Interviewer: The target is a DUF3630 domain-containing protein from Pseudoalteromonas phenolica: MTQITFNTEFKFLQIAPDFFPEADEFSFWGQIFLNHNTISILETSEGADRHQIRFCWQGQNFNLNFEHYSDSLWISSEGIEAELLLEPLQLFLLSTFS

The starting nanobody, numbered sequentially along its chain, is: QVKLEESGGGSVQAGGSLRLSCAASGHIFGSYIMGWFRQVPGKEREGVARILSGSGITWYADSVRDRFTISQDNAKNTVYLQMNSLKLEDTAIYYCTLARLSGLYISFTPNVWGQGTQVTVSS

In silico complex, binder last:
Amino acid sequence: MTQITFNTEFKFLQIAPDFFPEADEFSFWGQIFLNHNTISILETSEGADRHQIRFCWQGQNFNLNFEHYSDSLWISSEGIEAELLLEPLQLFLLSTFS
Amino acid sequence: QVKLEESGGGSVQAGGSLRLSCAASGHIFGSYIMGWFRQVPGKEREGVARILSGSGITWYADSVRDRFTISQDNAKNTVYLQMNSLKLEDTAIYYCTLARLSGLYISFTPNVWGQGTQVTVSS
Repeated sequence: MTQITFNTEFKFLQIAPDFFPEADEFSFWGQIFLNHNTISILETSEGADRHQIRFCWQGQNFNLNFEHYSDSLWISSEGIEAELLLEPLQLFLLSTFS
Repeated sequence: QVKLEESGGGSVQAGGSLRLSCAASGHIFGSYIMGWFRQVPGKEREGVARILSGSGITWYADSVRDRFTISQDNAKNTVYLQMNSLKLEDTAIYYCTLARLSGLYISFTPNVWGQGTQVTVSS
């Protein structure tokens, strides 16, 4: 099952899916992962090494990040108020998939 | 115990259009991905298009983007593949597929496959 772990030292959510998406599948995977009434997807972007989906939850902004070469998947927050919501966001995401 | 029934395959000249249909029946509940794979003889099956049940979030392989459109009719548990501007390289057996989503398990590997329908594009 996909695991979501809060990294307290660096303040992000590490995501460990059972099956990492391919580069061209990340946007589809991420939209499925974030598919909930209280999450609003704001934009997507693709760089050379990293893909992002920017989203809003509880009035704060976050990024779902995917890095191809390391098969890394994590959520980062935009600012200190969003950072305080990372652990609540972790619990919310875990509850919506149950 | 889920069955997938495809229709709409056939022969068409290059530049033409076809519409494939796939009806799902049986115990269908929760979130699932329906979609289409295709296979040219001697090659591996490749994903063509996918749609998330209900929400309608879609994915397309680069080779068909802007030419093919996947859509759904949730009342009939049916998905469609509208194939426009068909090319010789689109010739393949097209399979309707279903992948179940369960909790935090997101996999695009299909659980159920249709029997396949031939699409042949000629010049």

Designer: All structures and binding effects here are predictions from modelled interfaces, not measurements.

Interviewer: Does G103->I, in the binder's CDR3, disrupt association with the target?

Designer: Yes, predicted association weakens, so glycine stays. Isoleucine rests against target F97, which glycine only grazes, but that added contact doesn't explain the loss.

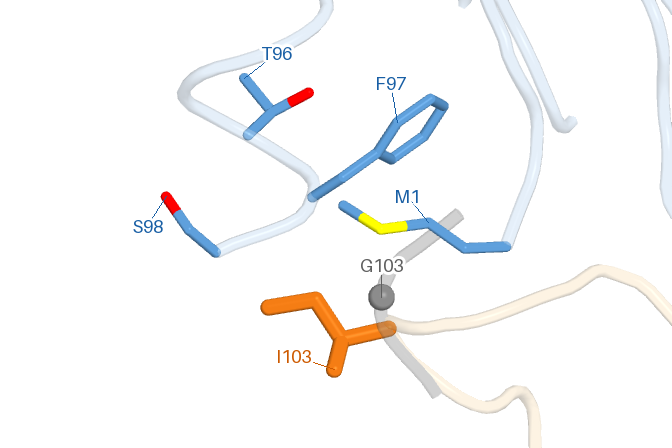
G103->I near target T96 and F97, with the old residue gray, the new one orange and target residues blue. Here and below, any dashes link polar atoms that lie close in one sampled model; the text counts only contacts that most of the models share.

Interviewer: Would you keep or drop L104->N, next door?

Designer: Either way; predicted binding hardly shifts, and leucine stays. Both residues touch target F97 and hydrogen-bond through their backbone to target T2. Asparagine loses a second, backbone-to-backbone bond with T2 at no apparent cost.

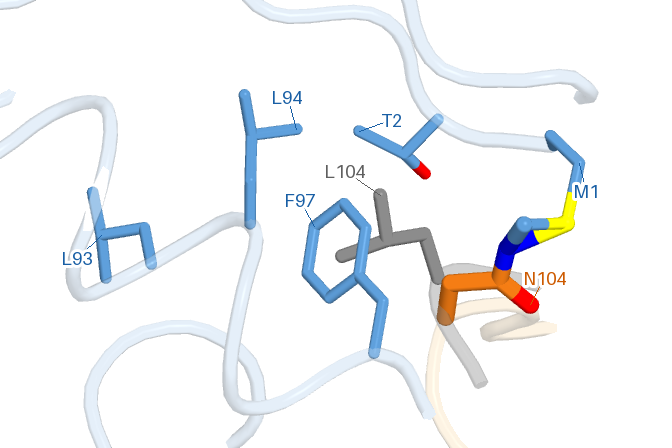
L104->N beside target T2 and F97.

Interviewer: Is binding worse or better with I57->R in CDR2?

Designer: Worse, as modelled. Isoleucine lies against target F28 and Q31. Arginine adds a hydrogen bond to Q31 but leaves F28. Although binder L52 and L101 pick up contacts, the polar bond seems a poor trade for isoleucine's nonpolar packing.

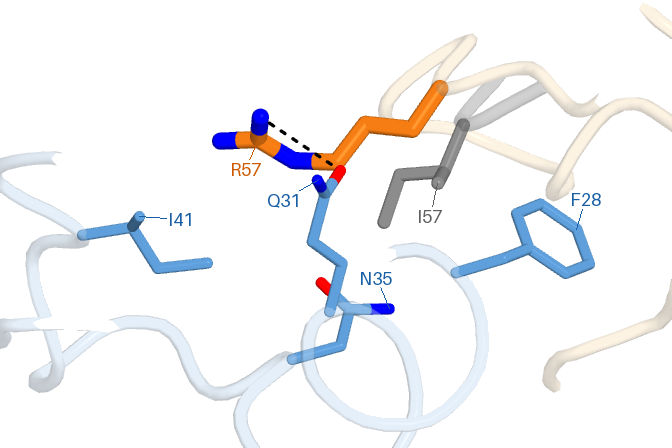
I57->R beside target F28 and Q31.

Interviewer: Does I57->R + F108->M give the target a stronger partner than the best design so far?

Designer: No, a far weaker one is predicted. The binder's F108, in CDR3, normally meets target E25, F28 and W29. This variant cannot be placed reliably, so its contacts are unknown, and methionine's own effect isn't isolated.

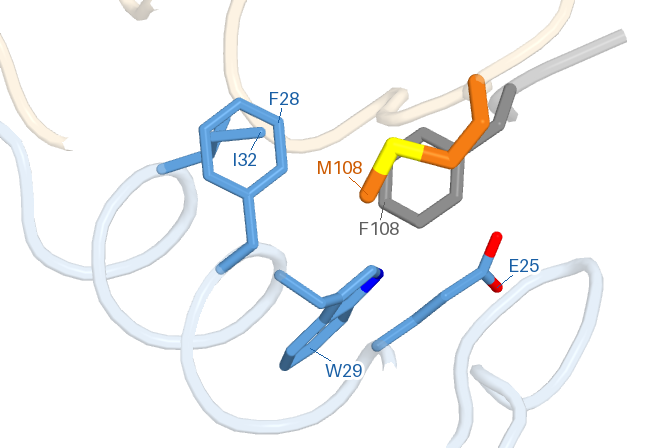
F108->M near target E25, F28 and W29.

Interviewer: Does L52->F in CDR2 disrupt association?

Designer: No, predicted association improves, making this the best design so far. Leucine only skims target F28, I32 and N35, while phenylalanine sits against all three. The larger ring probably fills space over this mostly hydrophobic patch.

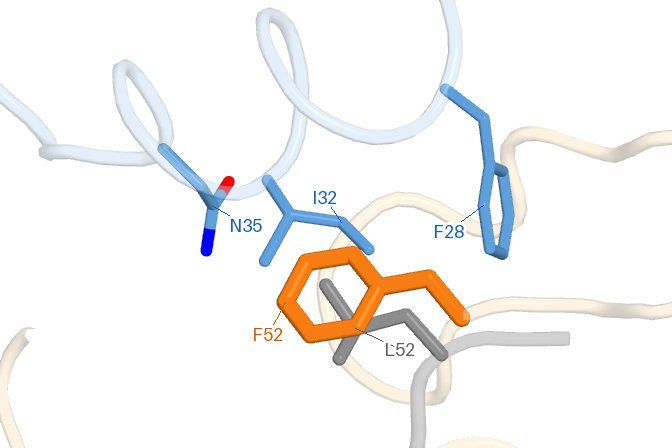
L52->F beside target F28, I32 and N35.

Interviewer: Would you keep F108->I or drop it?

Designer: Drop it; predicted binding suffers. Isoleucine retains target E25 and F28 but loses W29, and binder F52 slips off F28. New backbone hydrogen bonds elsewhere don't compensate, suggesting that the ring's reach matters.

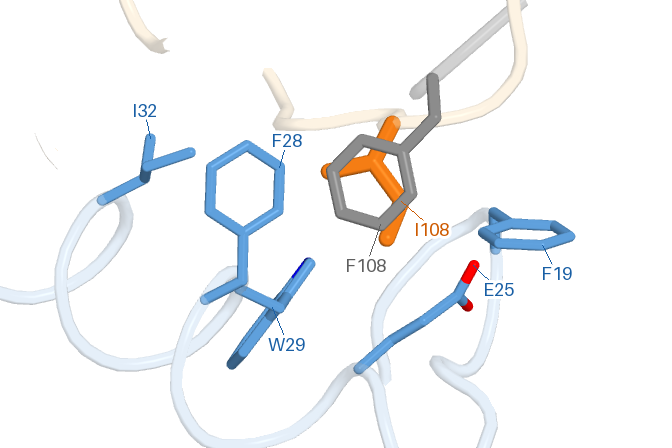
F108->I beside target E25, F28 and W29.

Interviewer: Is binding worse or better with I106->T in CDR3?

Designer: Far worse, in the prediction. Isoleucine nestles among target W29, I32 and F33, whereas threonine merely brushes target T2 and D18, and neighboring contacts rearrange. A smaller, polar side chain appears ill suited to that greasy surface.

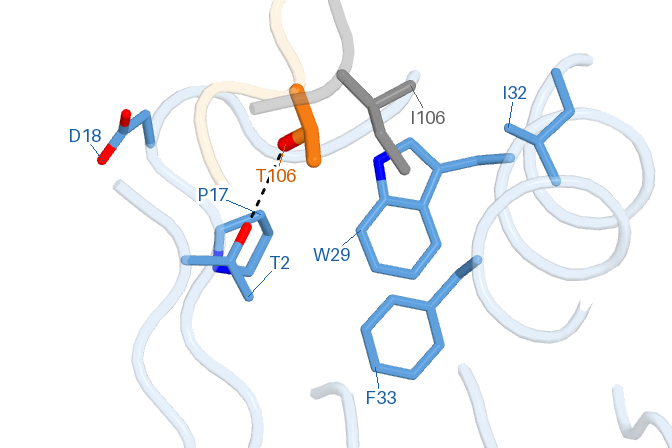
I106->T with target T2, D18, W29, I32 and F33.

Interviewer: Does F108->Y make a stronger partner?

Designer: No, it is expected to make a much weaker one. Tyrosine trades target W29 for F19, while binder Y105 and S107 both lose F19. Accommodating the extra hydroxyl may shift the ring and unsettle the loop.

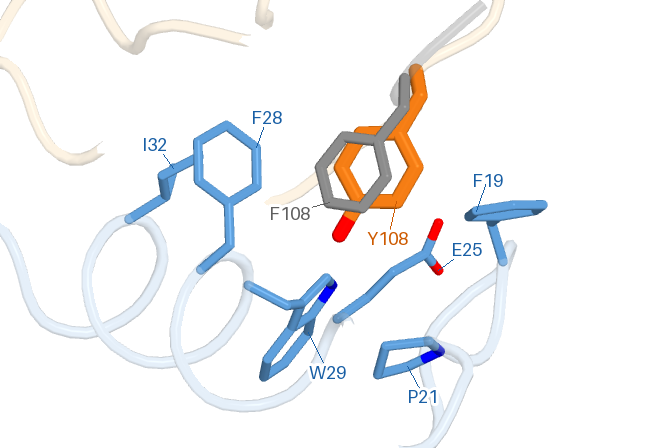
F108->Y beside target F19, E25, F28 and W29.

Interviewer: Does F52->H disrupt association?

Designer: Yes, computed association weakens. Histidine keeps target I32 but gives up F28 and N35. Its smaller, more polar ring probably covers this patch less well than phenylalanine does.

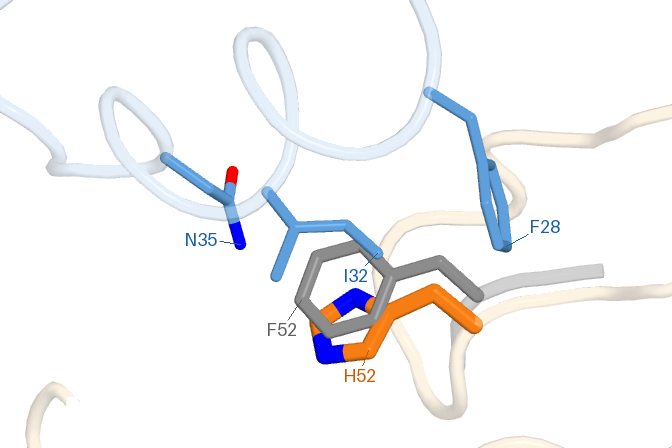
F52->H beside target F28, I32 and N35.

Interviewer: Would you keep or drop F52->L + F108->Y?

Designer: Drop it; predicted binding suffers badly. No trustworthy bound arrangement emerges, so there are no new contacts to read. The pair replaces two rings that touch target F28, each with a residue that already compares poorly on its own.

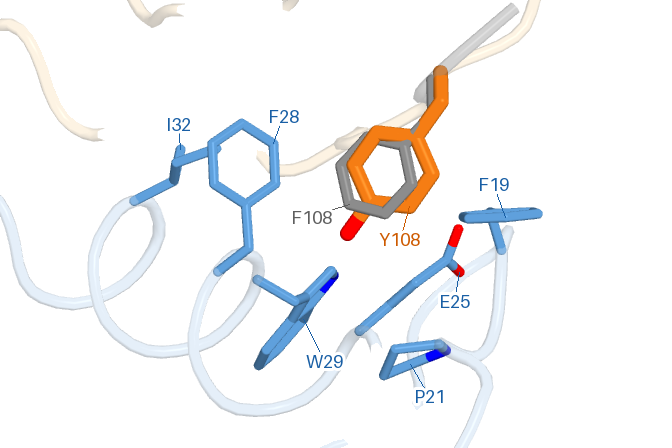
F108->Y near target F19, F28 and W29.

Interviewer: Is binding worse or better with R100->N + L104->G, both in CDR3?

Designer: Better, by prediction, and both swaps carry forward. Position 100 has no lasting target contact before or after. Glycine gives up leucine's packing against target T2, I4, F33 and F97, but keeps one hydrogen bond to T2 and adds a backbone-to-backbone bond that leucine lacks at this stage. Flexibility may help the loop settle, though this step cannot separate the swaps.

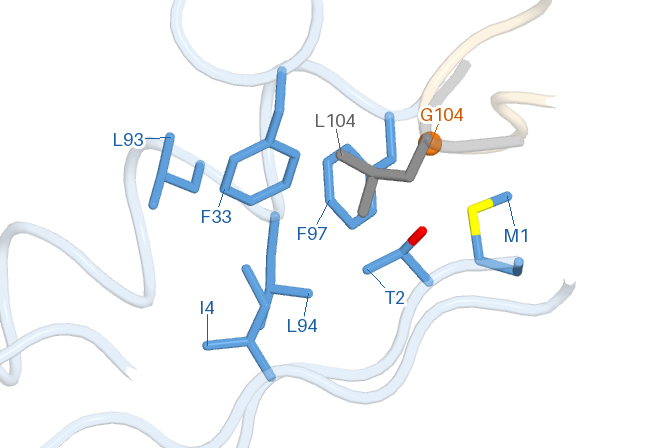
L104->G with target T2, I4, F33 and F97.

Interviewer: Does F52->L + S102->G give a stronger partner than that design?

Designer: No, a weaker one, as modelled. Leucine holds target I32 but loses F28 and N35, and binder I33 comes away from I32. Position 102 in CDR3 has no consistent contact either way. Losing the ring is a plausible cause, given the earlier swaps there, but glycine could contribute.

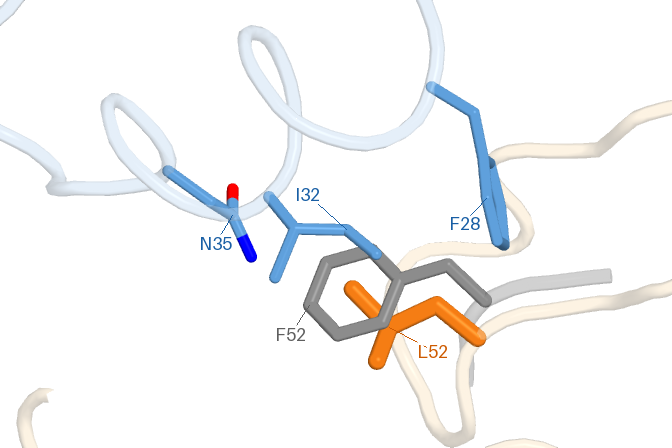
F52->L beside target F28, I32 and N35.

Interviewer: Does L101->I in CDR3 disrupt association?

Designer: No, it is predicted to promote association, and it joins the best design so far. Leucine hardly reaches target I32, while isoleucine settles against it. Branching closer to the backbone probably puts the same nonpolar bulk in a more useful place.

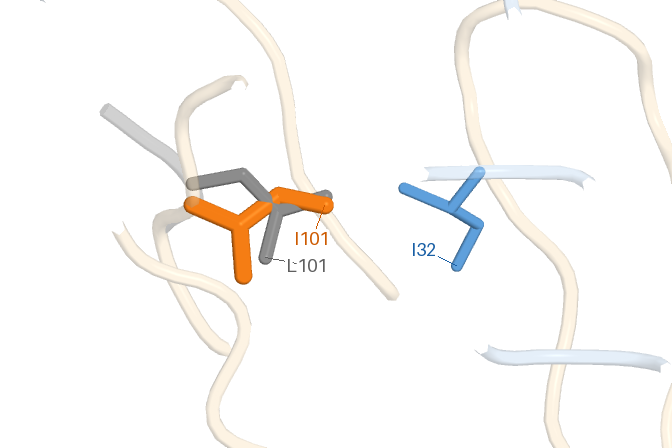
L101->I beside target I32.

Interviewer: Would you keep or drop W59->R in CDR2?

Designer: Drop it; predicted binding falls sharply. Tryptophan hydrogen-bonds to the backbone of target D24 and lies against E25 and F28. Arginine might seem suited to those acidic neighbors, but the variant has no reliable placement. Charge presumably cannot replace a broad ring that also donates a hydrogen bond.

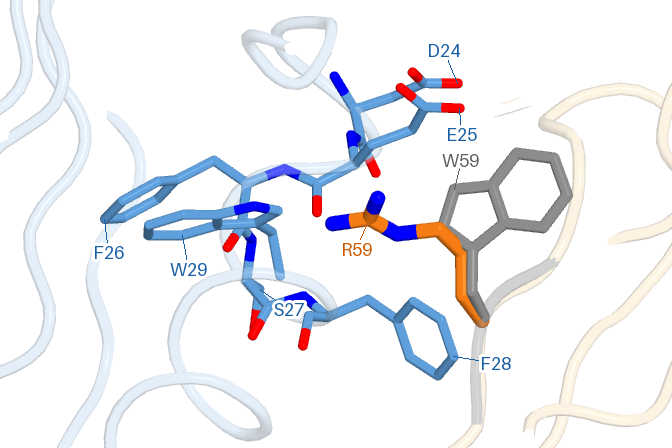
W59->R laid onto the earlier design's pose, near target D24, E25 and F28.

Interviewer: Is binding worse or better with G30->S + G103->I?

Designer: Neither; predicted binding is about the same, and the pair is left out. Position 30, in CDR1, makes no stable contact with either residue. Glycine 103 grazes target F33 and F97, whereas isoleucine engages both, plus I32 and H36. Binder I101 loses I32, however, which may offset the gain.

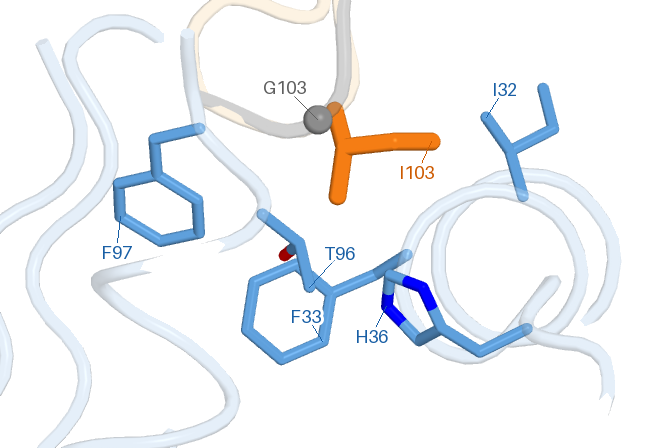
G103->I with target I32, F33, H36 and F97.

Interviewer: Does G104->L give the target a stronger partner?

Designer: No, a far weaker one is predicted. Leucine touches target F33, L94 and F97 but loses the backbone-to-backbone bond with T2. This supports glycine's part in the earlier paired gain. Since asparagine loses that bond harmlessly in the starting design, the cause may be the present loop's shape more than the bond alone.

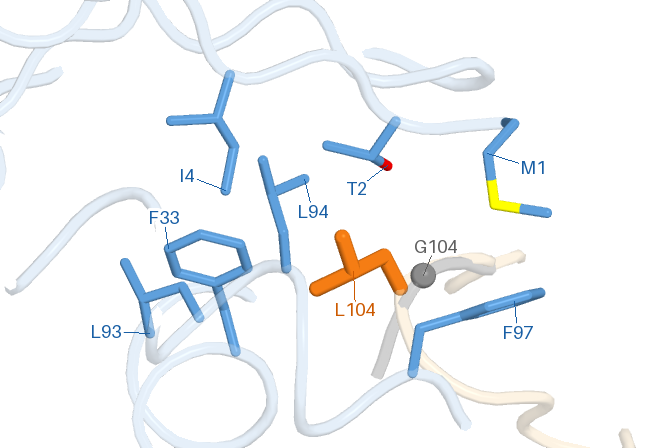
G104->L with target T2, F33, L94 and F97.

Interviewer: Does G103->I alone disrupt association in the best design so far?

Designer: No, predicted association is essentially unaffected, so glycine stays. Isoleucine turns glancing contacts with target F33 and F97 into packing and adds I32, without benefit. The same swap hurts the starting design, so its effect seems to depend on the surrounding residues.

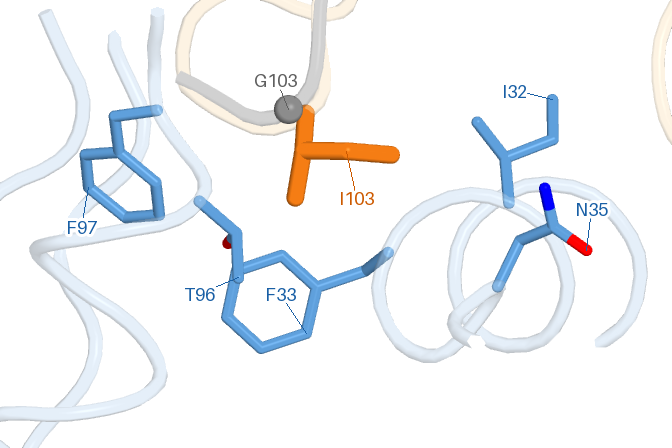
G103->I beside target I32, F33 and F97.

Interviewer: Which design comes out best overall?

Designer: The one carrying L52->F + R100->N + L101->I + L104->G. It is predicted to bind far better than the start, with a confidently modelled interface: QVKLEESGGGSVQAGGSLRLSCAASGHIFGSYIMGWFRQVPGKEREGVARIFSGSGITWYADSVRDRFTISQDNAKNTVYLQMNSLKLEDTAIYYCTLANISGGYISFTPNVWGQGTQVTVSS

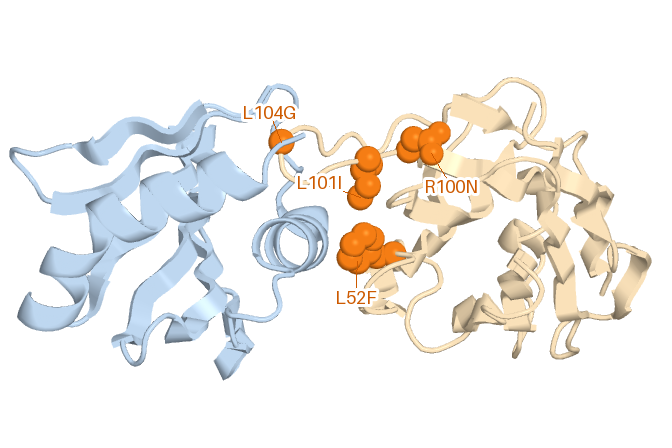
The final complex, with the target pale blue, the binder pale orange and side chains that differ from the start as orange spheres.

Interviewer: What does this target want from a binder?

Designer: The predictions favor well-fitted hydrophobic side chains over the target's helical F28, W29, I32 and F33. On the binder, that means phenylalanine at 52 and 108, isoleucine at 57, 101 and 106, and tryptophan at 59, which also bonds to the backbone of target D24. Glycine is favored at 104, where the binder's backbone pairs with target T2.

Binder R50 forms a salt bridge with target E25, binder I33 meets target F28 and I32, and binder Y105 and S107 cover target F19, though no swap tests these positions.

The predictions argue against arginine at 57 or 59, threonine at 106, leucine or histidine at 52, isoleucine or tyrosine at 108, and restoring leucine at 104. Extra bulk at 103 adds contacts without improving predicted binding, so fit appears to matter more than simply touching more of the target.